The target is the saposin B-type domain-containing protein of Diabrotica balteata.

Target sequence: MKTTLFLAVLACVGLTVYGQKNDFFCDTCVSFATAIQNFVKEEIPLDQVEKDAQALCDLLPGDLKTFCEKDLLPEVEKIYNAVSSTSPQEICQDLELC

Starting nanobody, numbered sequentially along the chain: QVQLQESGGGLVQAGGSLRLSCAASGNFSDLIYVGWYRQAPGKEREFVAGILDGLIYYADSVKGRFTISRDNAKNTVYLQMNSLKPEDTAVYYCAAVYSGDPTAYWGQGTQVTVSS

The two are predicted to dock like this:
Amino acid sequence: MKTTLFLAVLACVGLTVYGQKNDFFCDTCVSFATAIQNFVKEEIPLDQVEKDAQALCDLLPGDLKTFCEKDLLPEVEKIYNAVSSTSPQEICQDLELC
Amino acid sequence: QVQLQESGGGLVQAGGSLRLSCAASGNFSDLIYVGWYRQAPGKEREFVAGILDGLIYYADSVKGRFTISRDNAKNTVYLQMNSLKPEDTAVYYCAAVYSGDPTAYWGQGTQVTVSS
């Protein structure tokens, strides 16, 4: 989301609506990666983390479910391997979801 | 096995408040996600509110009126429902996902009836 403080009111309204959904997707990615980080600290194996992630996606509503299934689940292994050395926020930025 | 039990439903007049509870028999430290869902007669179950590792989501229809919260010491998730409307009438369910357990758990539901 590129936003400058002098954006027109119409742009701010449009960006607010779109940004709210994007903020939820970015925030959802960060929470997802943080949960995986805790699983790694608890030594939960990757195959179990993948199953937990699928169960989570099944409960999320509408656009968040689609986002979880299409943008997060395919990246579970990458996130799992990265969280010991890279923060959840940076991981989600690298995935271009933030 | 984890069991979820909802409580706190009942009959209330429009504009009133109720607080729902979802008590879990399992260890809350393993809880990844908990959410509230509702199903009115003849309608599909719909999302109400959820918590994913501290991130809170609300359906648009309940924003500003409902508050979801979690008390780890009591292994309980709450749904505070204020400014209730007749269209909030439904059976309310909690659902949860735990780490290390790929099964989504559902409660049996608690009835909320809002009269005008």
């Amino acid at each position: 989301m590129k936003t400058t403080l002098f954006l027109a009111v119409l742009a701010c309204v449009g960006l607010t609506v779109y940004g709210q959904k994007n903020d939820f997707f970015c925030d959802t990615c960060v929470s997802f990666a943080t949960a995986i980080q805790n699983f790694v600290k608890e030594e939960i194996p990757l195959d179990q983390v993948e199953k937990d992630a699928q169960a989570l996606c099944d409960l999320l509503p509408g656009d968040l479910k689609t986002f979880c299934e299409k943008d997060l689940l395919p990246e579970v292994e990458k996130i799992y391997n990265a969280v010991s050395s890279t923060s959840p926020q940076e991981i989600c930025q690298d995935l271009e979801l933030c | 096995q984890v069991q979820l039990q909802e409580s706190g439903g009942g009959l209330v007049q429009a504009g009133g408040s109720l607080r729902l509870s979802c008590a879990a028999s399992g260890n809350f430290s393993d809880l990844i996600y908990v959410g509230w869902y509702r199903q009115a007669p003849g309608k599909e179950r719909e999302f109400v509110a959820g918590i994913l590792d501290g991130l809170i989501y609300y359906a648009d229809s309940v924003k500003g009126r409902f508050t979801i919260s979690r008390d780890n010491a009591k292994n309980t998730v709450y749904l505070q429902m204020n400014s209730l409307k007749p269209e909030d009438t439904a059976v309310y369910y909690c659902a949860a996902v735990y780490s290390g357990d790929p099964t989504a758990y559902w409660g049996q539901g608690t009835q909320v009836t809002v009269s005008s």

Every structure and outcome here is a computed prediction, and none has been measured in an experiment.

## Step 1: Y57->S

We begin in the binder's CDR2, where Y57 hydrogen-bonds to the target's T28 and rests against its L64. The predicted effect of Y57->S on binding is strongly negative. The variant cannot be placed reliably on the target. Serine keeps a hydroxyl, but probably lacks the reach for T28 and the surface to cover L64.

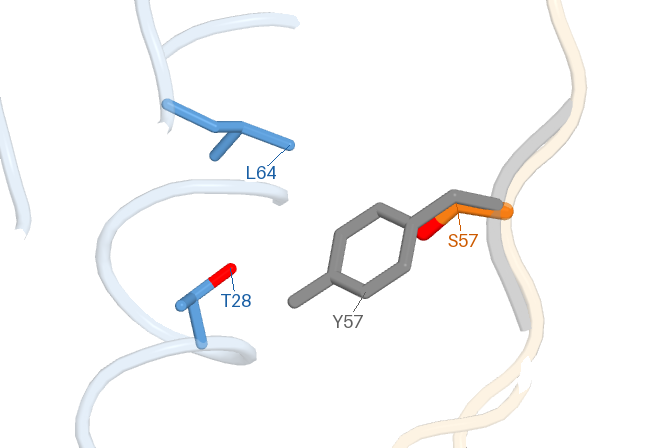
Y57->S laid onto the earlier pose near the target's T28 and L64, with the old side chain gray, the new one orange and target residues blue. In every panel, a dashed line is a polar contact in that particular model; the text follows the consensus of the predictions, so the two can differ.

## Step 2: Y57->W

Y57->W puts a larger ring in place of that same tyrosine beside the target's T28 and L64. When introduced into this binder, it is predicted to impair binding. Tryptophan lies against the target's F24, T28 and L60, but the hydrogen bond and the L64 contact are gone. Together, these steps suggest that the site wants both a ring and a well-placed hydroxyl.

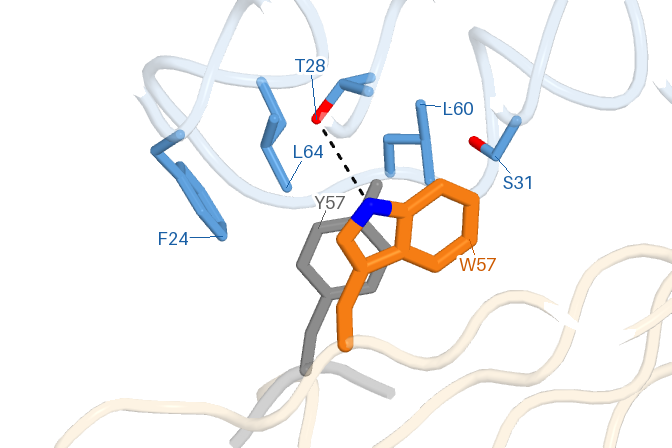
Y57->W with the target's F24, T28, S31, L60 and L64.

## Step 3: Y33->I + L55->Q + A95->I + P102->Q

Y33, in CDR1, covers the target's L56, L59 and L60, and L55, in CDR2, meets its D27 and S31. In CDR3, A95 touches the target's L59 and P102 its K51. Predicted binding after these changes is sharply reduced. No dependable pose emerges. Uncovering the leucines may contribute, but we cannot single out one change.

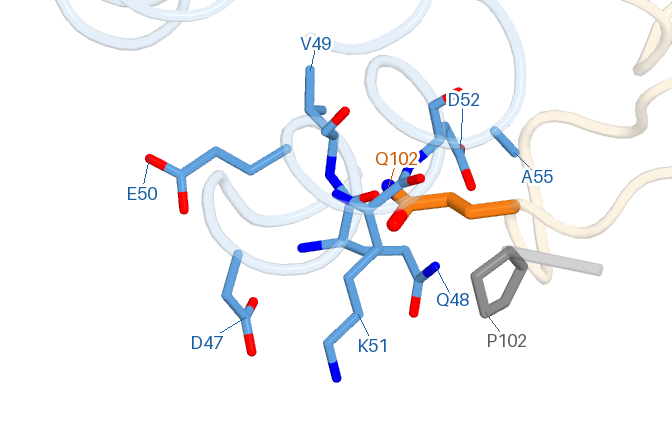
P102->Q laid onto the earlier pose, near target residues D47 to D52 and A55.

## Step 4: T103->G

T103, in the binder's CDR3, has no consistent contact with the target. The computed effect of T103->G is strongly positive, and this becomes the best design so far.

Glycine only grazes the target's D52 and A55. The binder's D30 gains contact with the target's E42, while V97, D101 and P102 lose contacts. These shifts hardly explain the gain. Perhaps glycine's flexible backbone lets the loop settle more comfortably against the helix.

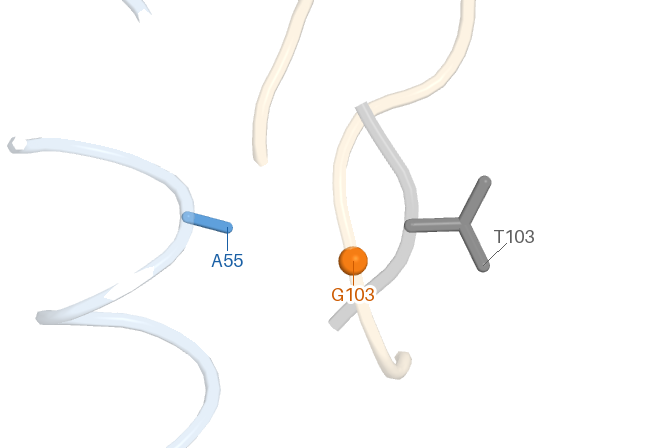
T103->G beside the target's A55.

## Step 5: L55->W

Back in CDR2, L55 lies against the target's D27 and S31. When introduced into this binder, L55->W is predicted to impair binding severely. Tryptophan keeps the D27 contact but loses S31, and the binder's D30 parts from the target's E42. A bulky ring probably fits poorly on this polar stretch of helix.

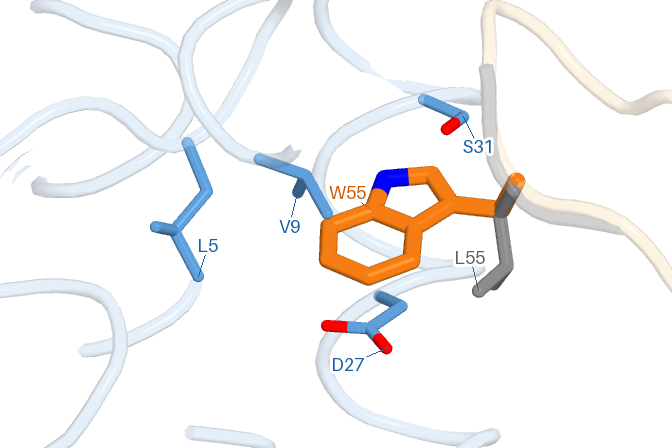
L55->W with the old binder laid onto the new pose, showing the target's L5, V9, D27 and S31.

## Step 6: Y33->D + L55->Y + Y98->P + P102->Y

Y33 covers the target's leucines, and L55 meets its D27 and S31. In CDR3, Y98 brushes the target's D52, and P102 its Q48 and D52. Modelled binding after these changes is greatly reduced. The binding pose becomes uncertain. A charge against leucines is plausibly costly, as is moving a proline within the loop, but the effects cannot be separated.

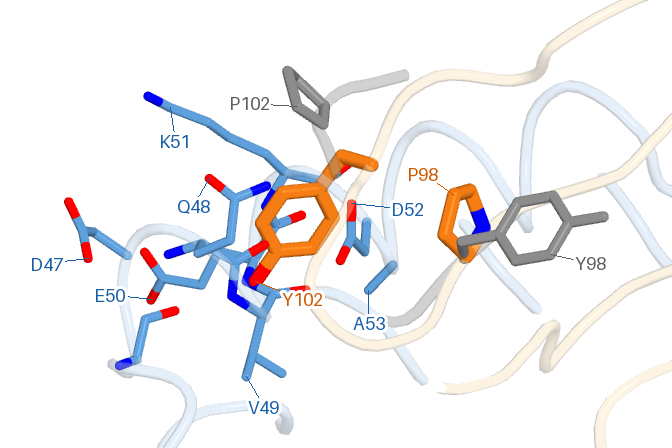
P102->Y and Y98->P laid onto the earlier pose, near target residues L46 to A53.

## Step 7: L55->T + V97->I + Y98->F + G100->R

L55 again starts against the target's D27 and S31. In CDR3, V97 touches the target's A55, Y98 skims its D52, and the backbone of G100 hydrogen-bonds to that aspartate. The predicted effect is positive, and all four changes enter the best design so far.

T55 hydrogen-bonds to the target's S31 and the backbone of D27. I97 spreads across its A55, L56 and L59, while F98 only brushes F39 and D52. R100 trades the backbone bond for a salt bridge with the target's E42. Polar now meets polar, and hydrophobic meets hydrophobic, which may explain the gain, though the credit belongs to the set.

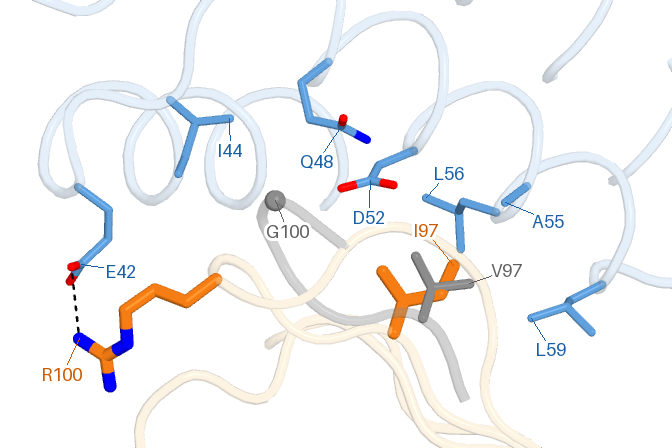
V97->I and G100->R with the target's E42, I44, Q48, D52, A55, L56 and L59.

## Step 8: I32->T + L52->F + G54->Y + A95->R

I32, in CDR1, contacts the target's A35 and F39. L52, in CDR2, sits against its S31 and L56, with a backbone hydrogen bond to S31. G54 and A95 lightly touch the target's S31 and L59, respectively. Together, the changes are predicted to have little effect on binding, so we leave them behind.

The pose shifts. F52 reaches further, to the target's F32, L59 and L60, and R95 forms a salt bridge with its D58. But T32 and Y54 find no lasting partner, and the binder's Y33 and Y37 let go of the target's L59. Gains and losses may cancel.

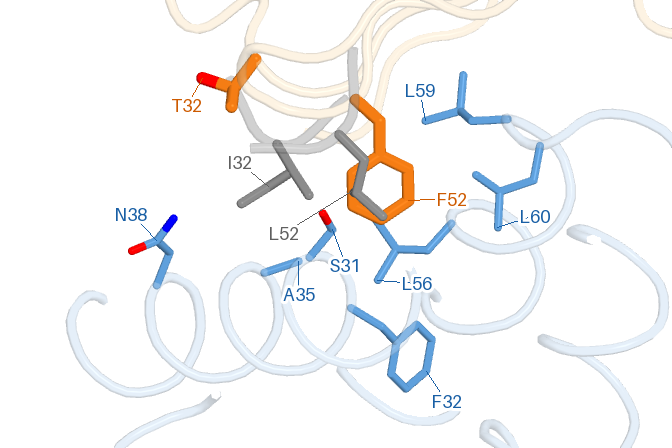
L52->F and I32->T with the target's S31, F32, A35, N38, L56, L59 and L60.

## Step 9: Y33->F

Y33->F removes just the hydroxyl from the ring covering the target's L56, L59 and L60. Predicted binding afterward is essentially unchanged, and we keep tyrosine. Phenylalanine covers the same leucines, which suggests that the ring does the work here.

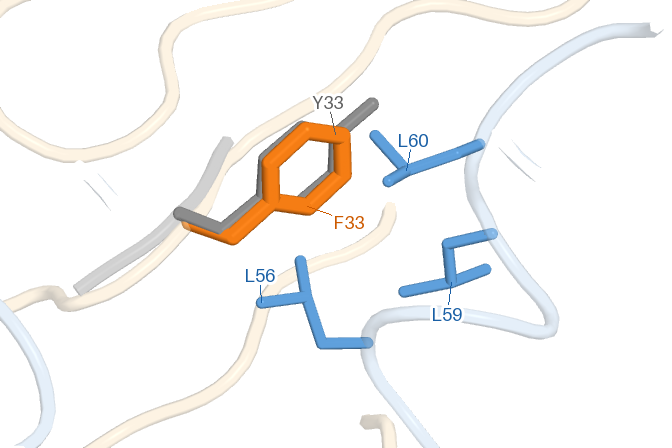
Y33->F against the target's L56, L59 and L60.

## Step 10: L31->F + G54->E + T55->A + A104->T

L31, in CDR1, has no regular target partner, and G54 grazes the target's S31. T55 hydrogen-bonds to its D27 and S31, while A104, in CDR3, brushes its A55 and L59. The computed effect is neutral, and the set is not adopted.

F31 stays out of contact, E54 remains marginal, and T104 leans on the target's L59. The binder's A55 loses threonine's hydrogen bonds, so either they are dispensable or another change compensates.

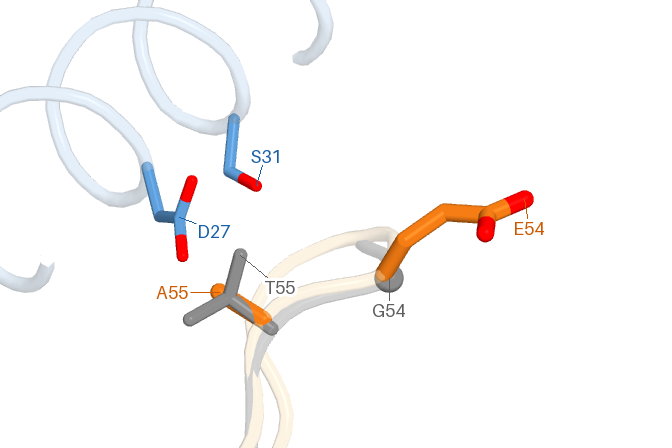
T55->A and G54->E near the target's D27 and S31.

## Step 11: L52->T

L52 lies against the target's S31 and L56 and bonds to S31 through its backbone. When introduced into this binder, L52->T is expected to impair binding heavily. No trustworthy pose is found. Since phenylalanine was tolerated in step 8, albeit with other changes, the position probably needs a sizeable hydrophobic side chain to reach L56.

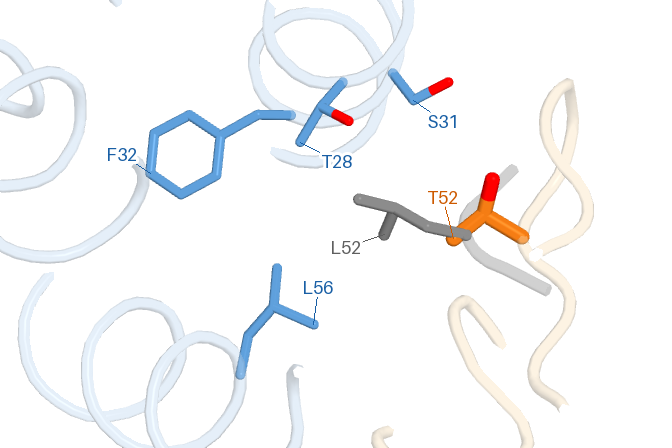
L52->T laid onto the earlier pose, near the target's T28, S31, F32 and L56.

## Step 12: D53->Q + T55->Q + A95->W + P102->S

D53, in CDR2, touches the target's S31 and T34, and T55 bonds to its D27 and S31. A95 skims the target's L59, and P102 rests on its Q48. Predicted binding after these changes is much reduced.

Q53 adds the target's A35, W95 presses on its L59, and S102 hydrogen-bonds to its D52. However, Q55 loses threonine's bonds, and the binder's I97 and S99 lose hydrophobic contacts. The larger side chains may unseat CDR3, though no one change can be blamed.

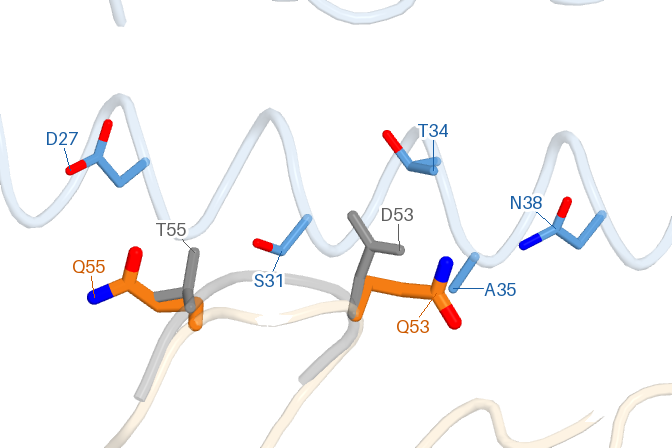
D53->Q and T55->Q with the target's D27, S31, T34, A35 and N38.

## Step 13: Y33->A

Y33->A cuts the ring over the target's L56, L59 and L60 down to a methyl group. The modelled effect on binding is strongly negative. Alanine scarcely reaches L56 and L59, and the binder's framework contacts rearrange, with W106 losing the target's L59. Set beside Y33->F, this points to the ring as an anchor on the leucine patch.

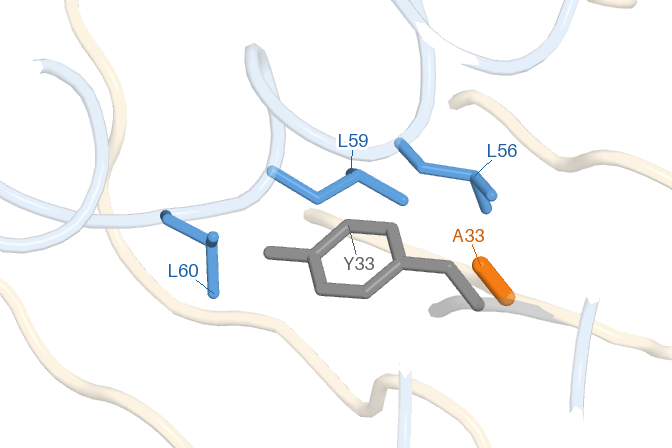
Y33->A facing the target's L56, L59 and L60.

## Step 14: A104->M

A104 makes only glancing contact with the target's A55 and L59. When introduced into this binder, A104->M is predicted to leave binding about the same, so alanine stays. Methionine settles against both residues, yet the fuller contact brings no evident reward. This edge of the patch may already be adequately covered.

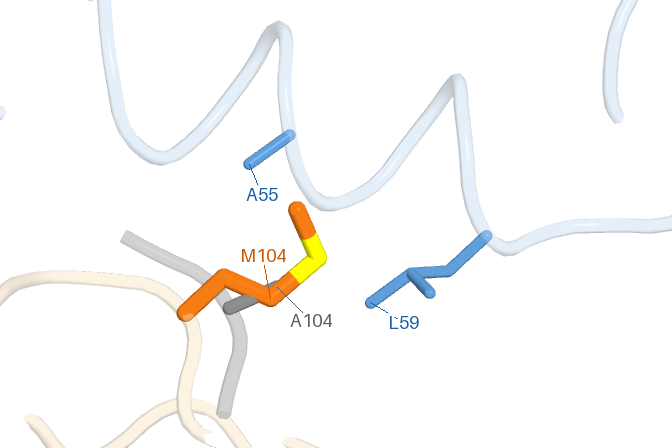
A104->M beside the target's A55 and L59.

## Step 15: Y33->N + D53->Y + T55->A + A95->V

Y33 covers the target's leucines, D53 meets its S31 and T34, T55 bonds to its D27 and S31, and A95 grazes its L59. Computed binding after these changes is steeply reduced. The variant has no reliable placement. Given step 13, losing the ring at position 33 is a likely contributor, although it is not isolated here.

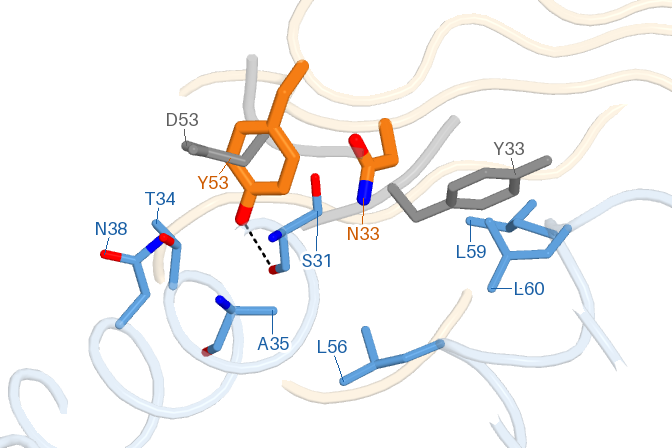
D53->Y and Y33->N laid onto the earlier pose, with the target's S31, T34, A35, N38, L56, L59 and L60.

## Step 16: R100->K

R100, in CDR3, forms a salt bridge with the target's E42. The predicted effect of R100->K is neutral, and arginine remains. Lysine touches E42 without the bridge, and the binder's T55 loses its bond to the backbone of the target's D27. Keeping a positive charge nearby may be enough.

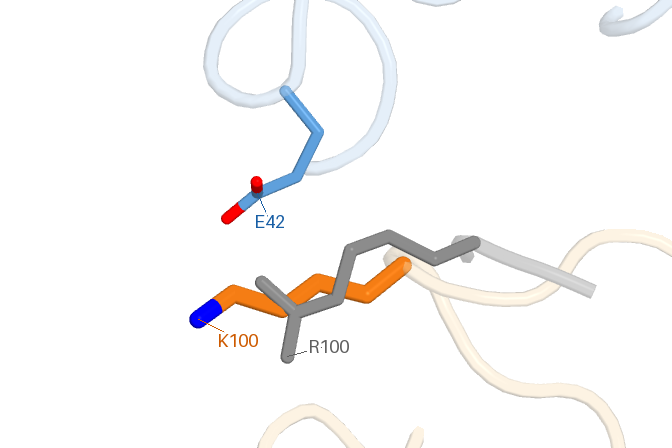
R100->K beside the target's E42.

## Step 17: S99->T

Next door, S99 rests against the target's F39. When introduced into this binder, S99->T is predicted to improve binding, and it joins the best design so far. Threonine keeps F39 and also contacts the target's N38 and E42. Its extra methyl group probably fills space along the helix, while the hydroxyl still suits the polar neighbors.

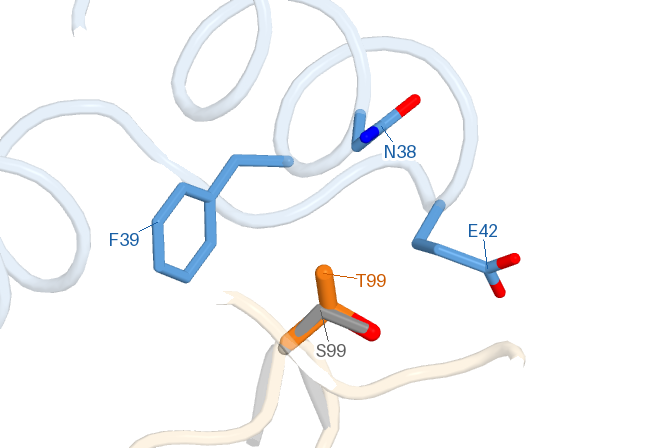
S99->T with the target's N38, F39 and E42.

## Step 18: R100->K

With T99 in place, R100 still bridges to the target's E42. Modelled binding after R100->K is about the same, and we keep arginine. This time lysine both touches E42 and forms the salt bridge, so either basic side chain seems to serve.

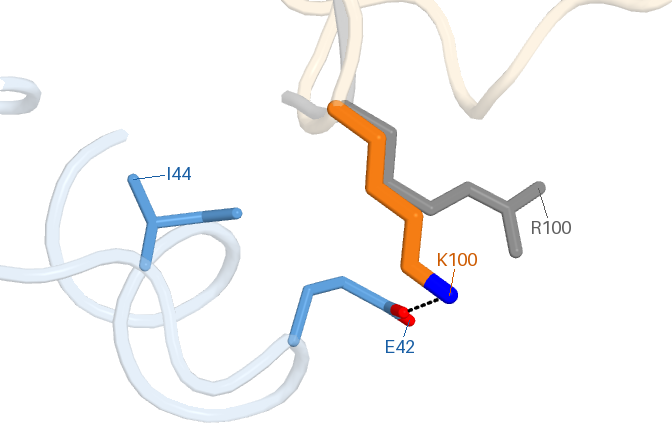
R100->K near the target's E42 and I44.

## Step 19: D30->S

D30, in CDR1, holds a negative charge close to the target's E42, which is also negative. The predicted effect of D30->S is neutral, so aspartate stays. Serine removes the like-charge pairing but makes no stable contact. The repulsion was perhaps weak, softened by solvent or by the binder's R100.

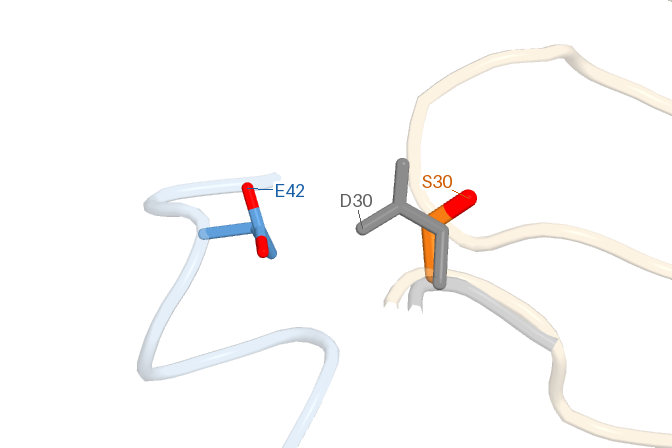
D30->S near the target's E42.

## What this target wants

The best design overall comes from step 17. It carries L55->T + V97->I + Y98->F + S99->T + G100->R + T103->G, and is predicted to bind far better than the starting nanobody.

Final sequence: QVQLQESGGGLVQAGGSLRLSCAASGNFSDLIYVGWYRQAPGKEREFVAGILDGTIYYADSVKGRFTISRDNAKNTVYLQMNSLKPEDTAVYYCAAIFTRDPGAYWGQGTQVTVSS

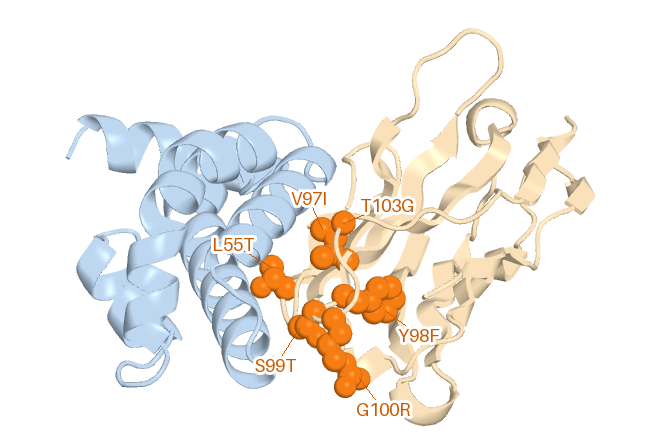
The whole final complex, with the target pale blue, the binder pale orange and the side chains that differ from the start as orange spheres.

The predictions favor hydrophobic cover for the target's L56 and L59: an aromatic ring at binder position 33 and a large nonpolar side chain at 52. I97 joins them, while framework residues Y37 and W106 flank the target's L59 and F47 meets its P61.

Along the target's T28 and S31, they favor tyrosine at binder position 57 and a compact residue such as threonine at 55. In CDR3, they favor glycine at 103, whose backbone ends up hydrogen-bonded to the target's D52, and threonine at 99 against its N38, F39 and E42. Arginine or lysine at 100 complements E42, although the gains at 55, 97, 98 and 100 were seen only together.

The predictions argue against shrinking the binder's 33, 52 or 57 to small side chains, and against tryptophan at 55 or 57. They give no reason to add contact for its own sake, as with methionine at 104.